# Minibinder design review: a DUF3189 family protein

The target is a DUF3189 family protein from a Syntrophomonadaceae bacterium.

Target sequence: MNYLFVGKSGVFETVIAALVFMGKTKNIDEELKKNKVFGDIREDNKREPIFIKADNEGNKIYTLGTTNYALINDIVKEFYRVTEQKKINLLVTAINVRGETITYYLSRLATLPIIGSGFAFLAKAWVMYRKDDIIRHCHNMMSESRFSSEVKAAKPLK

Starting binder: MRFRRRVRRRFRRLRRTVSRRLLEYFEGLFGFFDELVGIDEELAERFFDALERIDRRERRRRRR

Structure prediction before any mutation:
């Protein structure tokens, strides 16, 4: 099964989500350290799905960053319609974690010359500060049995 | 491979008429779906028809 996790960034919160869904919660710090995509803003700016990890059962997780969730949902819906979902082994879901907006703005500031590396560090620090909350959010999503062929928000709203 | 070149040319032409943001995400997802299911020429035309539908919807949403 292929999964596409959508958030404001494809290289921050969604990477943590991918690792949690792959059962790497206990080793998540080491896994994040090994993952070259985590924090890679240049990769995120390509605006295309990014492969994060595969498991031994052939499941694969990809991430995609967008600030226009509705647009991605429209595109994915049309693609499913055109391909008749039964022929695609793909599930698309939104991660919708609190604090993503701050991560997004820090990642935008990280593109600034001279001081950008400081903002990249802050974006990572902000995400790592919220790591346990992100993990809890992902576990809640998993317990809700979200099987969607569309890009839909996980019900993160309080 | 002639099909792949036609697809690339079509995306180049569309950059003049479709918003840059829509086209970038569409192109990225098109390549992703091509890897997952394999997009032949007939299927690609259906995808481009879908792009036109999405573009019209986006233009209406942005109008006053």
């Amino acid at each position: 099964m292929n999964y596409l996790f959508v958030g404001k960034s494809g290289v921050f919160e969604t990477v943590i989500a991918a690792l949690v869904f792959m059962g790497k919660t206990k080793n998540i710090d080491e896994e994040l350290k090994k993952n070259k995509v985590f924090g890679d803003i240049r990769e995120d700016n390509k605006r295309e799905p990014i492969f994060i990890k595969a498991d031994n059962e052939g499941n694969k997780i990809y991430t995609l960053g967008t600030t226009n969730y509705a647009l991605i949902n429209d595109i994915v819906k049309e693609f499913y319609r055109v391909t008749e979902q039964k022929k695609i082994n793909l599930l698309v879901t939104a991660i919708n974690v609190r604090g993503e907006t701050i991560t997004y703005y820090l990642s935008r500031l990280a593109t600034l010359p001279i001081i950008g590396s400081g903002f990249a560090f802050l974006a990572k620090a902000w995400v790592m500060y919220r790591k346990d909350d992100i993990i809890r959010h992902c576990h809640n999503m998993m317990s809700e049995s979200r099987f969607s062929s569309e890009v839909k928000a996980a019900k993160p709203l309080k | 491979m002639r099909f792949r070149r036609r697809v690339r040319r079509r995306f180049r032409r569309l950059r003049r008429t479709v918003s840059r943001r829509l086209l970038e995400y569409f192109e990225g997802l098109f390549g992703f779906f091509d890897e997952l299911v394999g997009i032949d020429e007939e299927l690609a035309e259906r995808f481009f028809d879908a792009l036109e539908r999405i573009d019209r919807r986006e233009r209406r949403r942005r109008r006053r």

Every structure and binding outcome here is a computed prediction, with no measured affinity behind it.

## Round 1: L29F + F47D + A50H

Our model estimates that L29F + F47D + A50H greatly diminishes binding. In binder helix 2, Phe29 keeps leucine's contacts with target Pro49, Ile75 and Phe79 and also reaches Leu4, Leu64, Ile72 and Val76. In helix 3, Asp47 loses target Phe79 and Thr83, keeping only Val82, while His50 meets Glu78 as alanine does. Replacing a hydrophobic ring with a charge beside Phe79 is a plausible cost, though Phe29 may also crowd its pocket. The starting design remains the running best.

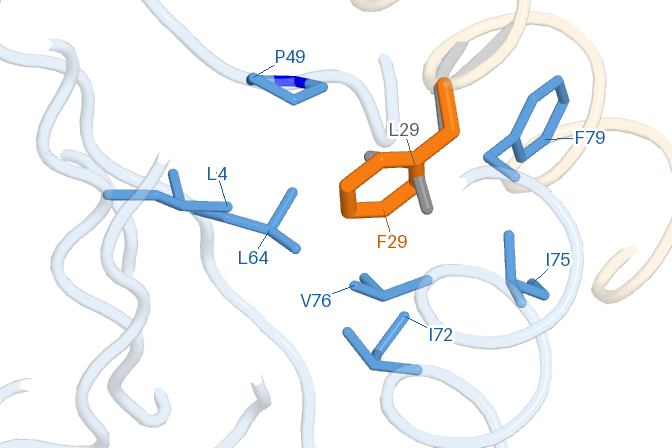
L29F among target Leu4, Pro49, Ile75 and Phe79, with the old side chain gray, the new one orange and target residues blue. Only one of the repeated predictions is pictured each time, with dashes for its possible hydrogen bonds; only those that persist from model to model count as bonds in the text.

## Round 2: L29E + R57Q

On this prediction, L29E + R57Q would make binding weaker. Binder Glu29 loses target Pro49 and brings a carboxylate against Ile75 and Phe79, which cannot compensate its charge. In helix 3, Gln57 gives up arginine's salt bridges to target Asp74 and Glu78. Either mismatch could explain the decline, and neither mutation is kept.

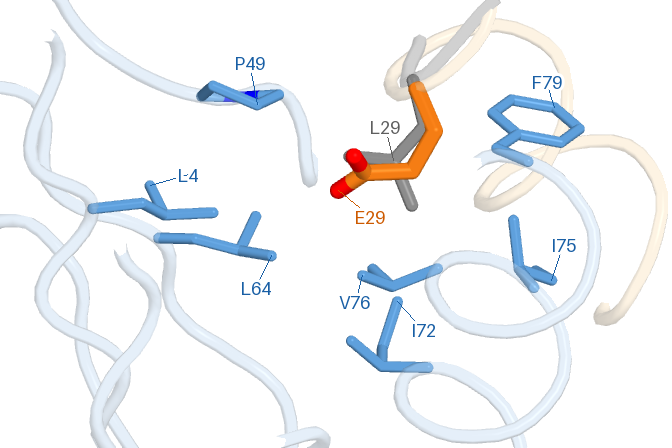
L29E beside target Pro49, Ile75 and Phe79.

## Round 3: F26M + L29A

According to the prediction, the F26M + L29A variant binds the target worse than the running best. Both mutations trim the hydrophobic face of binder helix 2. Met26 holds target Ile75 but loses Phe79, while Ala29 holds Phe79 but no longer reaches Pro49 or Ile75. The patch is probably left underfilled, and the pair is dropped.

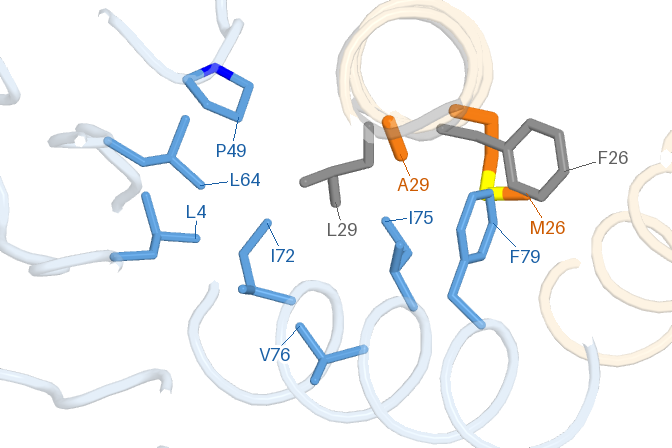
L29A and F26M near target Pro49, Ile75 and Phe79.

## Round 4: L22F + F32Q + L36F

Evaluated together, L22F + F32Q + L36F give a binder predicted to bind far more weakly than the running best. In the starting design, binder Leu22 rests against target Leu71 and Ile75, Phe32 against Pro49, Tyr62 and Leu90, and Leu36 against Asn2 and Leu90. The variant has no reliable docked position, so its contacts cannot be read. Polar glutamine seems ill suited to the hydrophobic site of Phe32, but the larger side chains at 22 and 36 could also contribute. None is kept.

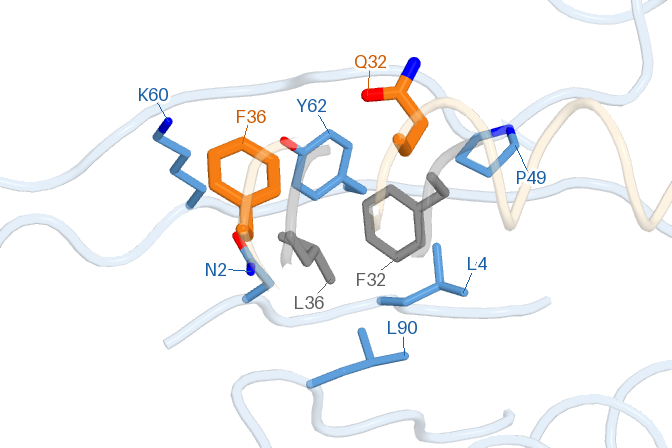
L36F and F32Q with target Asn2, Pro49, Tyr62 and Leu90.

## Round 5: R21S + F32W + F47H

The thing to know about R21S + F32W + F47H is that it greatly weakens the predicted interaction with the target. Binder Trp32 keeps phenylalanine's partners and adds target Leu4, but the binder shifts, and its Leu36 loses target Asn2. His47 retains target Phe79 and Val82 without Thr83, and Ser21 gives up arginine's faint contact with Arg47 and Thr67. The bulky indole may displace the helix, although its effect is not isolated. The starting design stands.

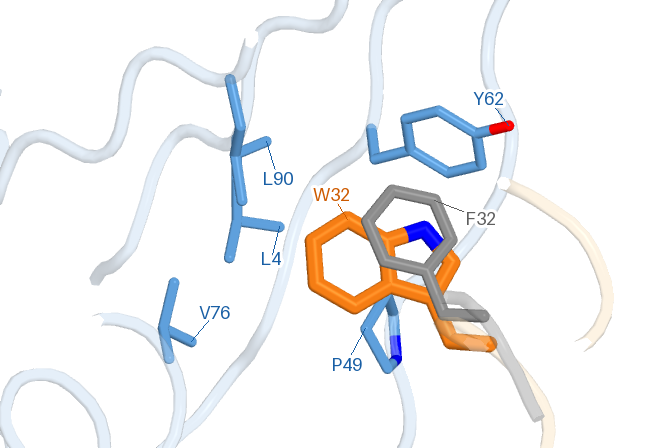
F32W among target Leu4, Pro49, Tyr62 and Leu90.

## Round 6: G28E + E58L

Our model estimates that G28E + E58L leaves binding about the same. Binder Glu28 lies against target Arg47 and Glu48, which glycine only grazes, but forms no salt bridge. Leu58 removes a negative charge near target Asp74 while loosening contact with Leu71. Binder Tyr25 also loses its hydrogen bonds to target Gly65 and Thr66. Gains and losses may cancel, and the pair is not adopted.

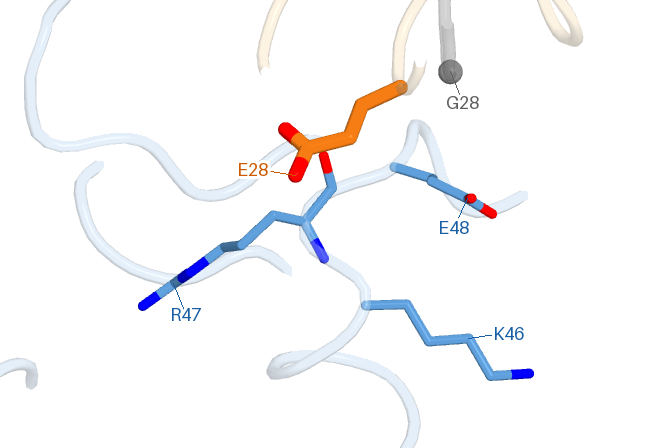
G28E beside target Lys46, Arg47 and Glu48.

## Round 7: R21Q + A50G

On this prediction, R21Q + A50G would make binding essentially no different. Binder Gln21 hydrogen-bonds to target Asn68 and meets Leu71, a closer fit than arginine achieves. Gly50, however, nearly loses target Glu78, and binder Arg57 loses its salt bridge to that residue. Glycine also tends to destabilize helices, which may offset any gain at 21. The running best is unchanged.

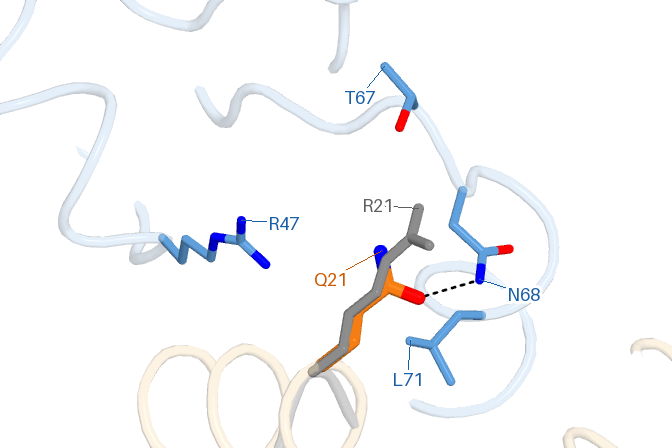
R21Q near target Arg47, Thr67, Asn68 and Leu71.

## Round 8: R21E + E27R

According to the prediction, the R21E + E27R variant binds the target better than the running best. Binder Glu21 hydrogen-bonds to target Asn68 and lies against Leu71, and binder Phe30 gains target Phe79. Position 27 makes no stable target contact before or after the change.

Gln21 forms a hydrogen bond to Asn68 too, without a net gain, so that bond may not be the whole explanation. Reversing the charge near target Arg47 could help, as could Arg27 or the retained Ala50. Both mutations carry forward in the new running best.

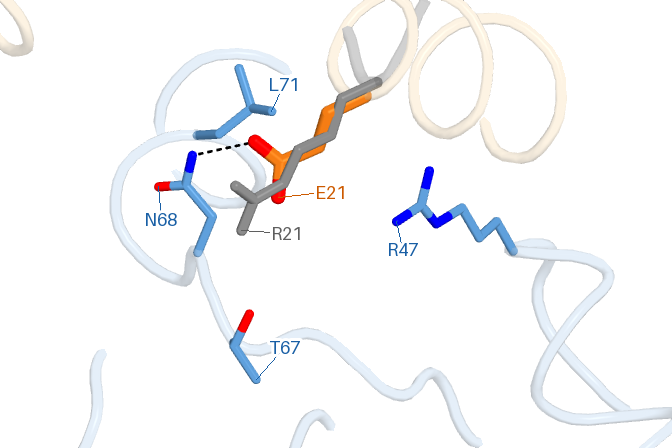
R21E near target Arg47, Thr67, Asn68 and Leu71.

## Round 9: Y25H + V37I + I54L

Evaluated as a set, Y25H + V37I + I54L give a binder predicted to bind about as strongly as the running best. Binder His25 keeps target Ile72 and hydrogen-bonds to Thr66, but loses tyrosine's reach to Arg47 and Leu64 and its bond to the Gly65 backbone. Ile37 trades target Lys86 for Thr83 while keeping Ile88. Leu54 meets target Asp74, Ile75 and Glu78 just as isoleucine does. A smaller polar ring seems adequate at 25, but the set is not adopted.

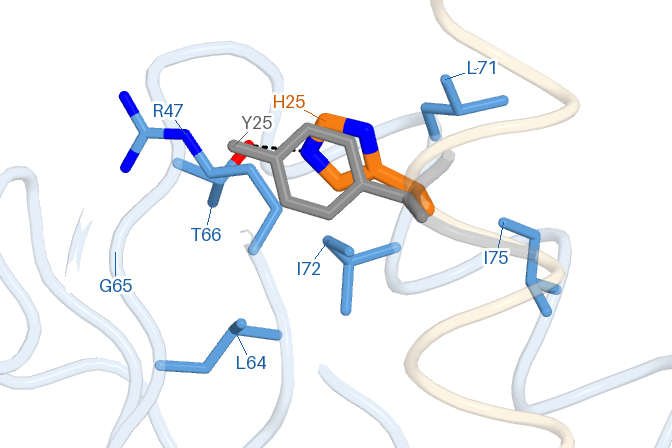
Y25H among target Leu64, Gly65, Thr66 and Ile72.

## Round 10: F32Y + F33L + E58M

The thing to know about F32Y + F33L + E58M is that it is expected to weaken the interaction. Binder Tyr32 loses the contact Phe32 makes with target Leu4 in the running best, and both Leu33 and the unchanged Leu36 lose target Leu90. Met58 gives up a hydrogen bond to target Asn68. Poorer coverage of the target's strand leucines is a likely contributor, since tyrosine adds a polar hydroxyl and leucine has less reach than phenylalanine. All three are dropped.

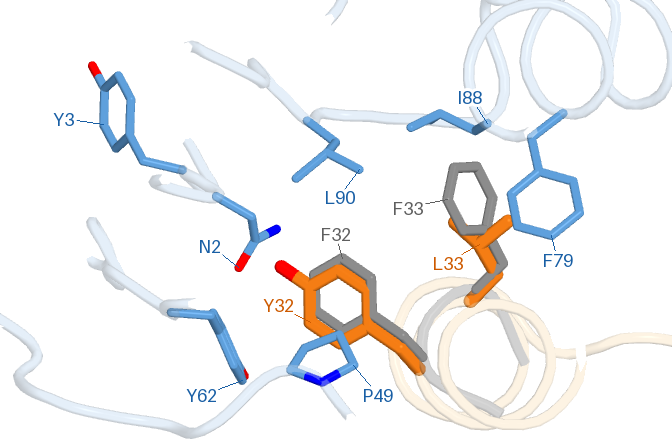
F32Y and F33L near target Pro49, Tyr62, Phe79, Ile88 and Leu90.

## Round 11: E21I + R57M + R61E

Our model estimates that E21I + R57M + R61E diminishes binding. Binder Ile21 cannot hydrogen-bond to target Asn68 and only brushes Arg47 and Leu71. In helix 3, Met57 and Glu61 each forfeit a salt bridge to target Asp74, and Glu61 has no lasting target contact. With round 2, this suggests that the acidic patch favors a positive partner, though neither round isolates that effect. The round 8 design stays.

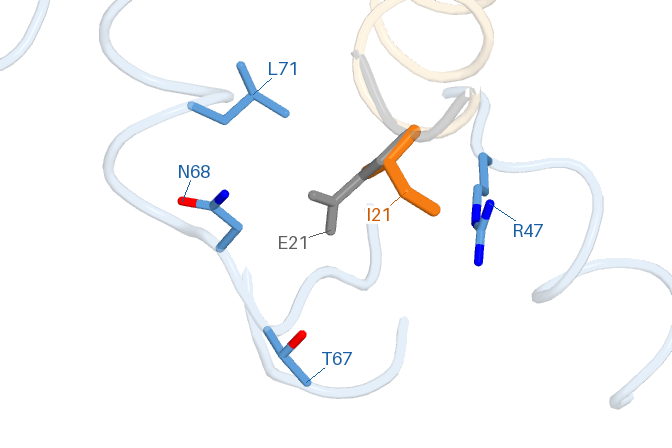
E21I near target Arg47, Asn68 and Leu71.

## Round 12: L22F + Y25L

On this prediction, L22F + Y25L would make binding weaker. Binder Phe22 keeps leucine's partners, target Leu71 and Ile75. Leu25 touches target Thr66 and Leu71, but loses Ile72, Leu64, Arg47 and the hydrogen bond to Gly65. Binder Glu21 also loses its bond to target Asn68. Unlike histidine, leucine offers this partly polar site no side-chain hydrogen bond, which may explain the difference, though Phe22 could also disturb its neighbors. Neither is kept.

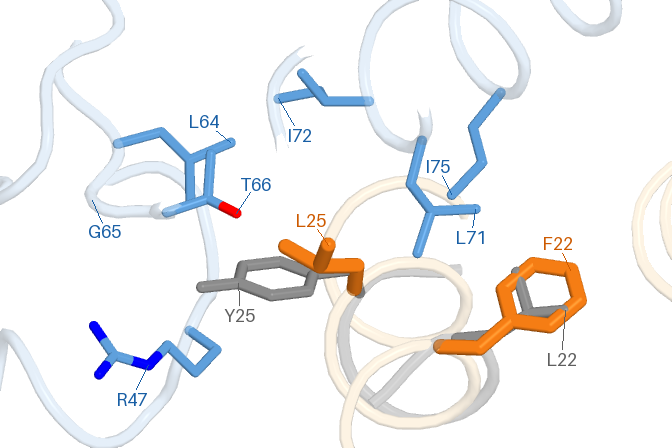
Y25L and L22F near target Gly65, Thr66, Leu71, Ile72 and Ile75.

## Round 13: Y25H + V37I

According to the prediction, the Y25H + V37I variant binds much like the running best. Binder His25 again replaces tyrosine's bond to target Gly65 with one to Thr66, here touching Leu71 and Ile72, while Ile37 meets Thr83 and Ile88. This is round 9 without I54L, so that mutation appears to matter little in this background. The running best is unchanged.

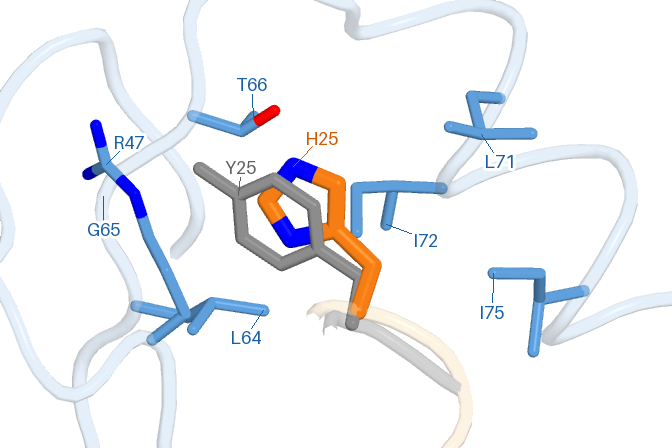
Y25H beside target Thr66, Leu71 and Ile72.

## Round 14: L23F + V37M + I54L

Evaluated together, L23F + V37M + I54L give a binder predicted to bind more strongly than the running best. Binder Met37 moves from target Lys86 and Ile88 to Thr83, while binder Leu36 picks up Ile88. Leu54 keeps the same partners, target Asp74, Ile75 and Glu78, and position 23 stays out of regular contact. These contacts do not clearly explain the gain. Leucine favors a helix more than isoleucine does, but rounds 9 and 13 give no sign that I54L suffices. All three carry forward in the new running best.

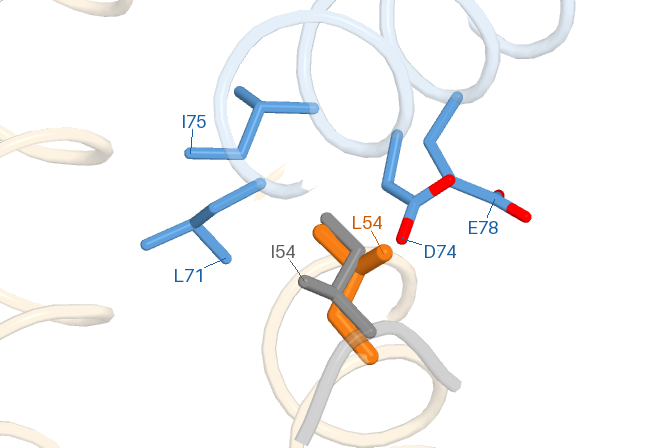
I54L against target Leu71, Asp74, Ile75 and Glu78.

## Round 15: Y25H + M37I

The thing to know about Y25H + M37I is that it leaves the predicted interaction about where it is. Binder His25 keeps the hydrogen bond to target Thr66 and the contact with Ile72, but loses Arg47, Leu64 and the Gly65 bond. Ile37 touches target Ile88 instead of Thr83. As in both earlier His25 variants, the salt bridge from binder Glu24 to target Arg47 disappears, suggesting it is dispensable. Methionine at 37 does not look essential either. The pair is not adopted.

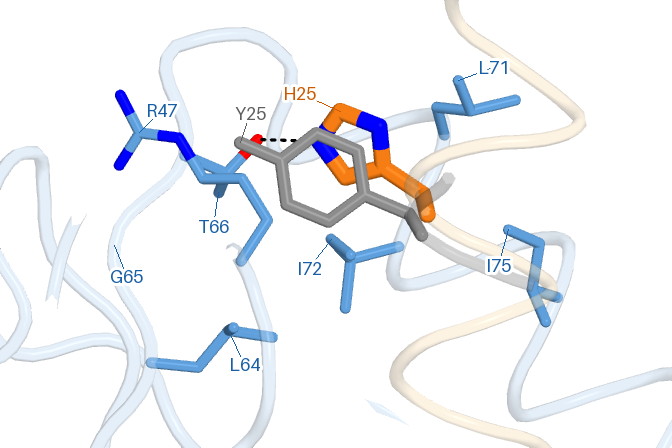
Y25H near target Arg47, Gly65, Thr66 and Ile72.

## Round 16: F33Y + R46T + F47H

Our model estimates that F33Y + R46T + F47H does not appreciably change binding. Binder Tyr33 loses target Tyr80 but keeps Phe79, Ile88 and, unlike Leu33, Leu90. Thr46 sits more firmly against target Val82 than arginine does, and His47 loses Thr83 while retaining Phe79 and Val82. Tolerance of His47 here points toward Trp32 or Ser21 as the problem in round 5, though the backgrounds differ. The round 14 design stays.

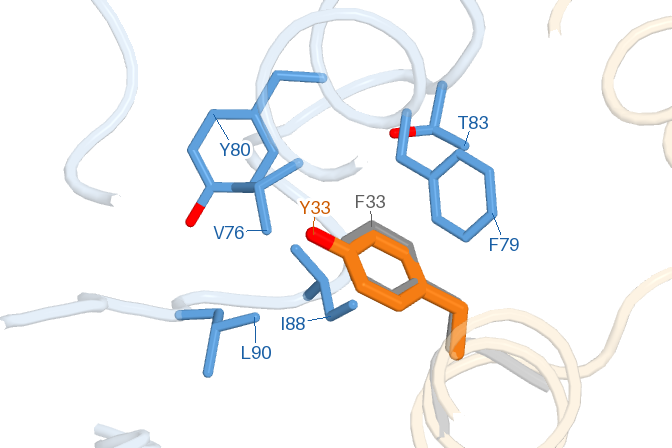
F33Y among target Phe79, Tyr80, Ile88 and Leu90.

## Round 17: R46Q + F47L

On this prediction, R46Q + F47L would leave binding about the same. Binder Gln46 firms up contact with target Val82. Leu47 keeps target Phe79 and Val82, while binder Leu43 takes over the contact with Thr83. Position 47 therefore seems not to need a ring: phenylalanine, histidine and leucine all reach Phe79, which aspartate does not. The pair is not adopted.

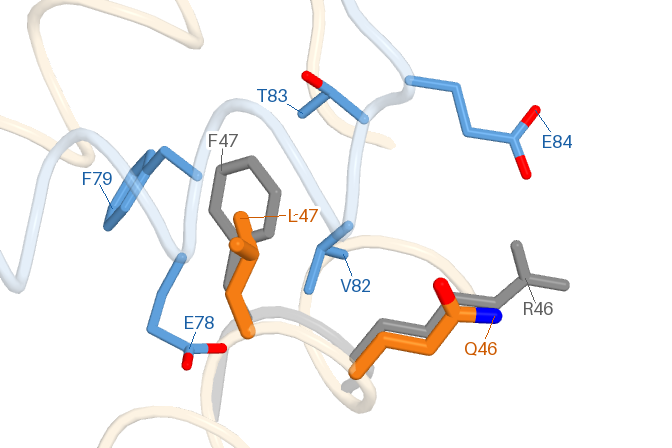
F47L and R46Q near target Phe79, Val82 and Thr83.

## The best design

The round 14 design is the best overall, with a confidently modelled interface and far stronger predicted binding than the start. It carries R21E + L23F + E27R + V37M + I54L. In its model, binder Arg27 forms a salt bridge with target Glu48 and a hydrogen bond to the Lys46 backbone, neither of which is evident in round 8.

Final binder: MRFRRRVRRRFRRLRRTVSRELFEYFRGLFGFFDELMGIDEELAERFFDALERLDRRERRRRRR

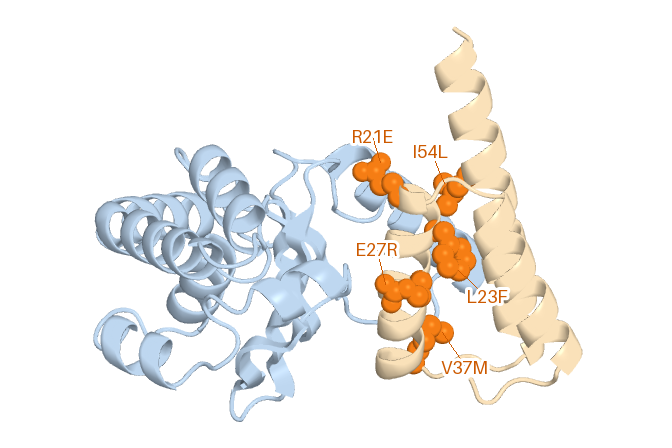
The final complex, with the target pale blue, the binder pale orange and side chains that differ from the start as orange spheres.

## What this target wants

The predictions favor a hydrophobic core covering target Ile75 and Phe79 and extending to Pro49, Leu4, Tyr62 and Leu90. Binder Leu22, Phe26, Leu29, Phe32 and Phe33 supply it from helix 2, joined by Phe47 and Leu54 from helix 3. Leucine at 29 and phenylalanine at 32 are the safest choices, since every variant replacing either fares worse, always alongside other mutations. There appears to be room for tyrosine at 33, isoleucine at 37, and histidine or leucine at 47.

At the rim, the predictions favor glutamate at binder position 21 facing target Asn68, paired with Arg27, and a hydrogen-bonding ring, tyrosine or histidine, at 25 by target Thr66 and Ile72. They also favor arginines at 57 and 61 opposite target Asp74, with Arg53 and Arg57 meeting Glu78.

The changes to avoid, on these predictions, are acids at binder positions 29 and 47, underfilling the core, aliphatic replacements at 21 and 25, and leaving target Asp74 without a positive partner. Extra bulk also deserves caution: Phe29 and Trp32 both reach more of the target, yet belong to variants predicted to bind far more weakly.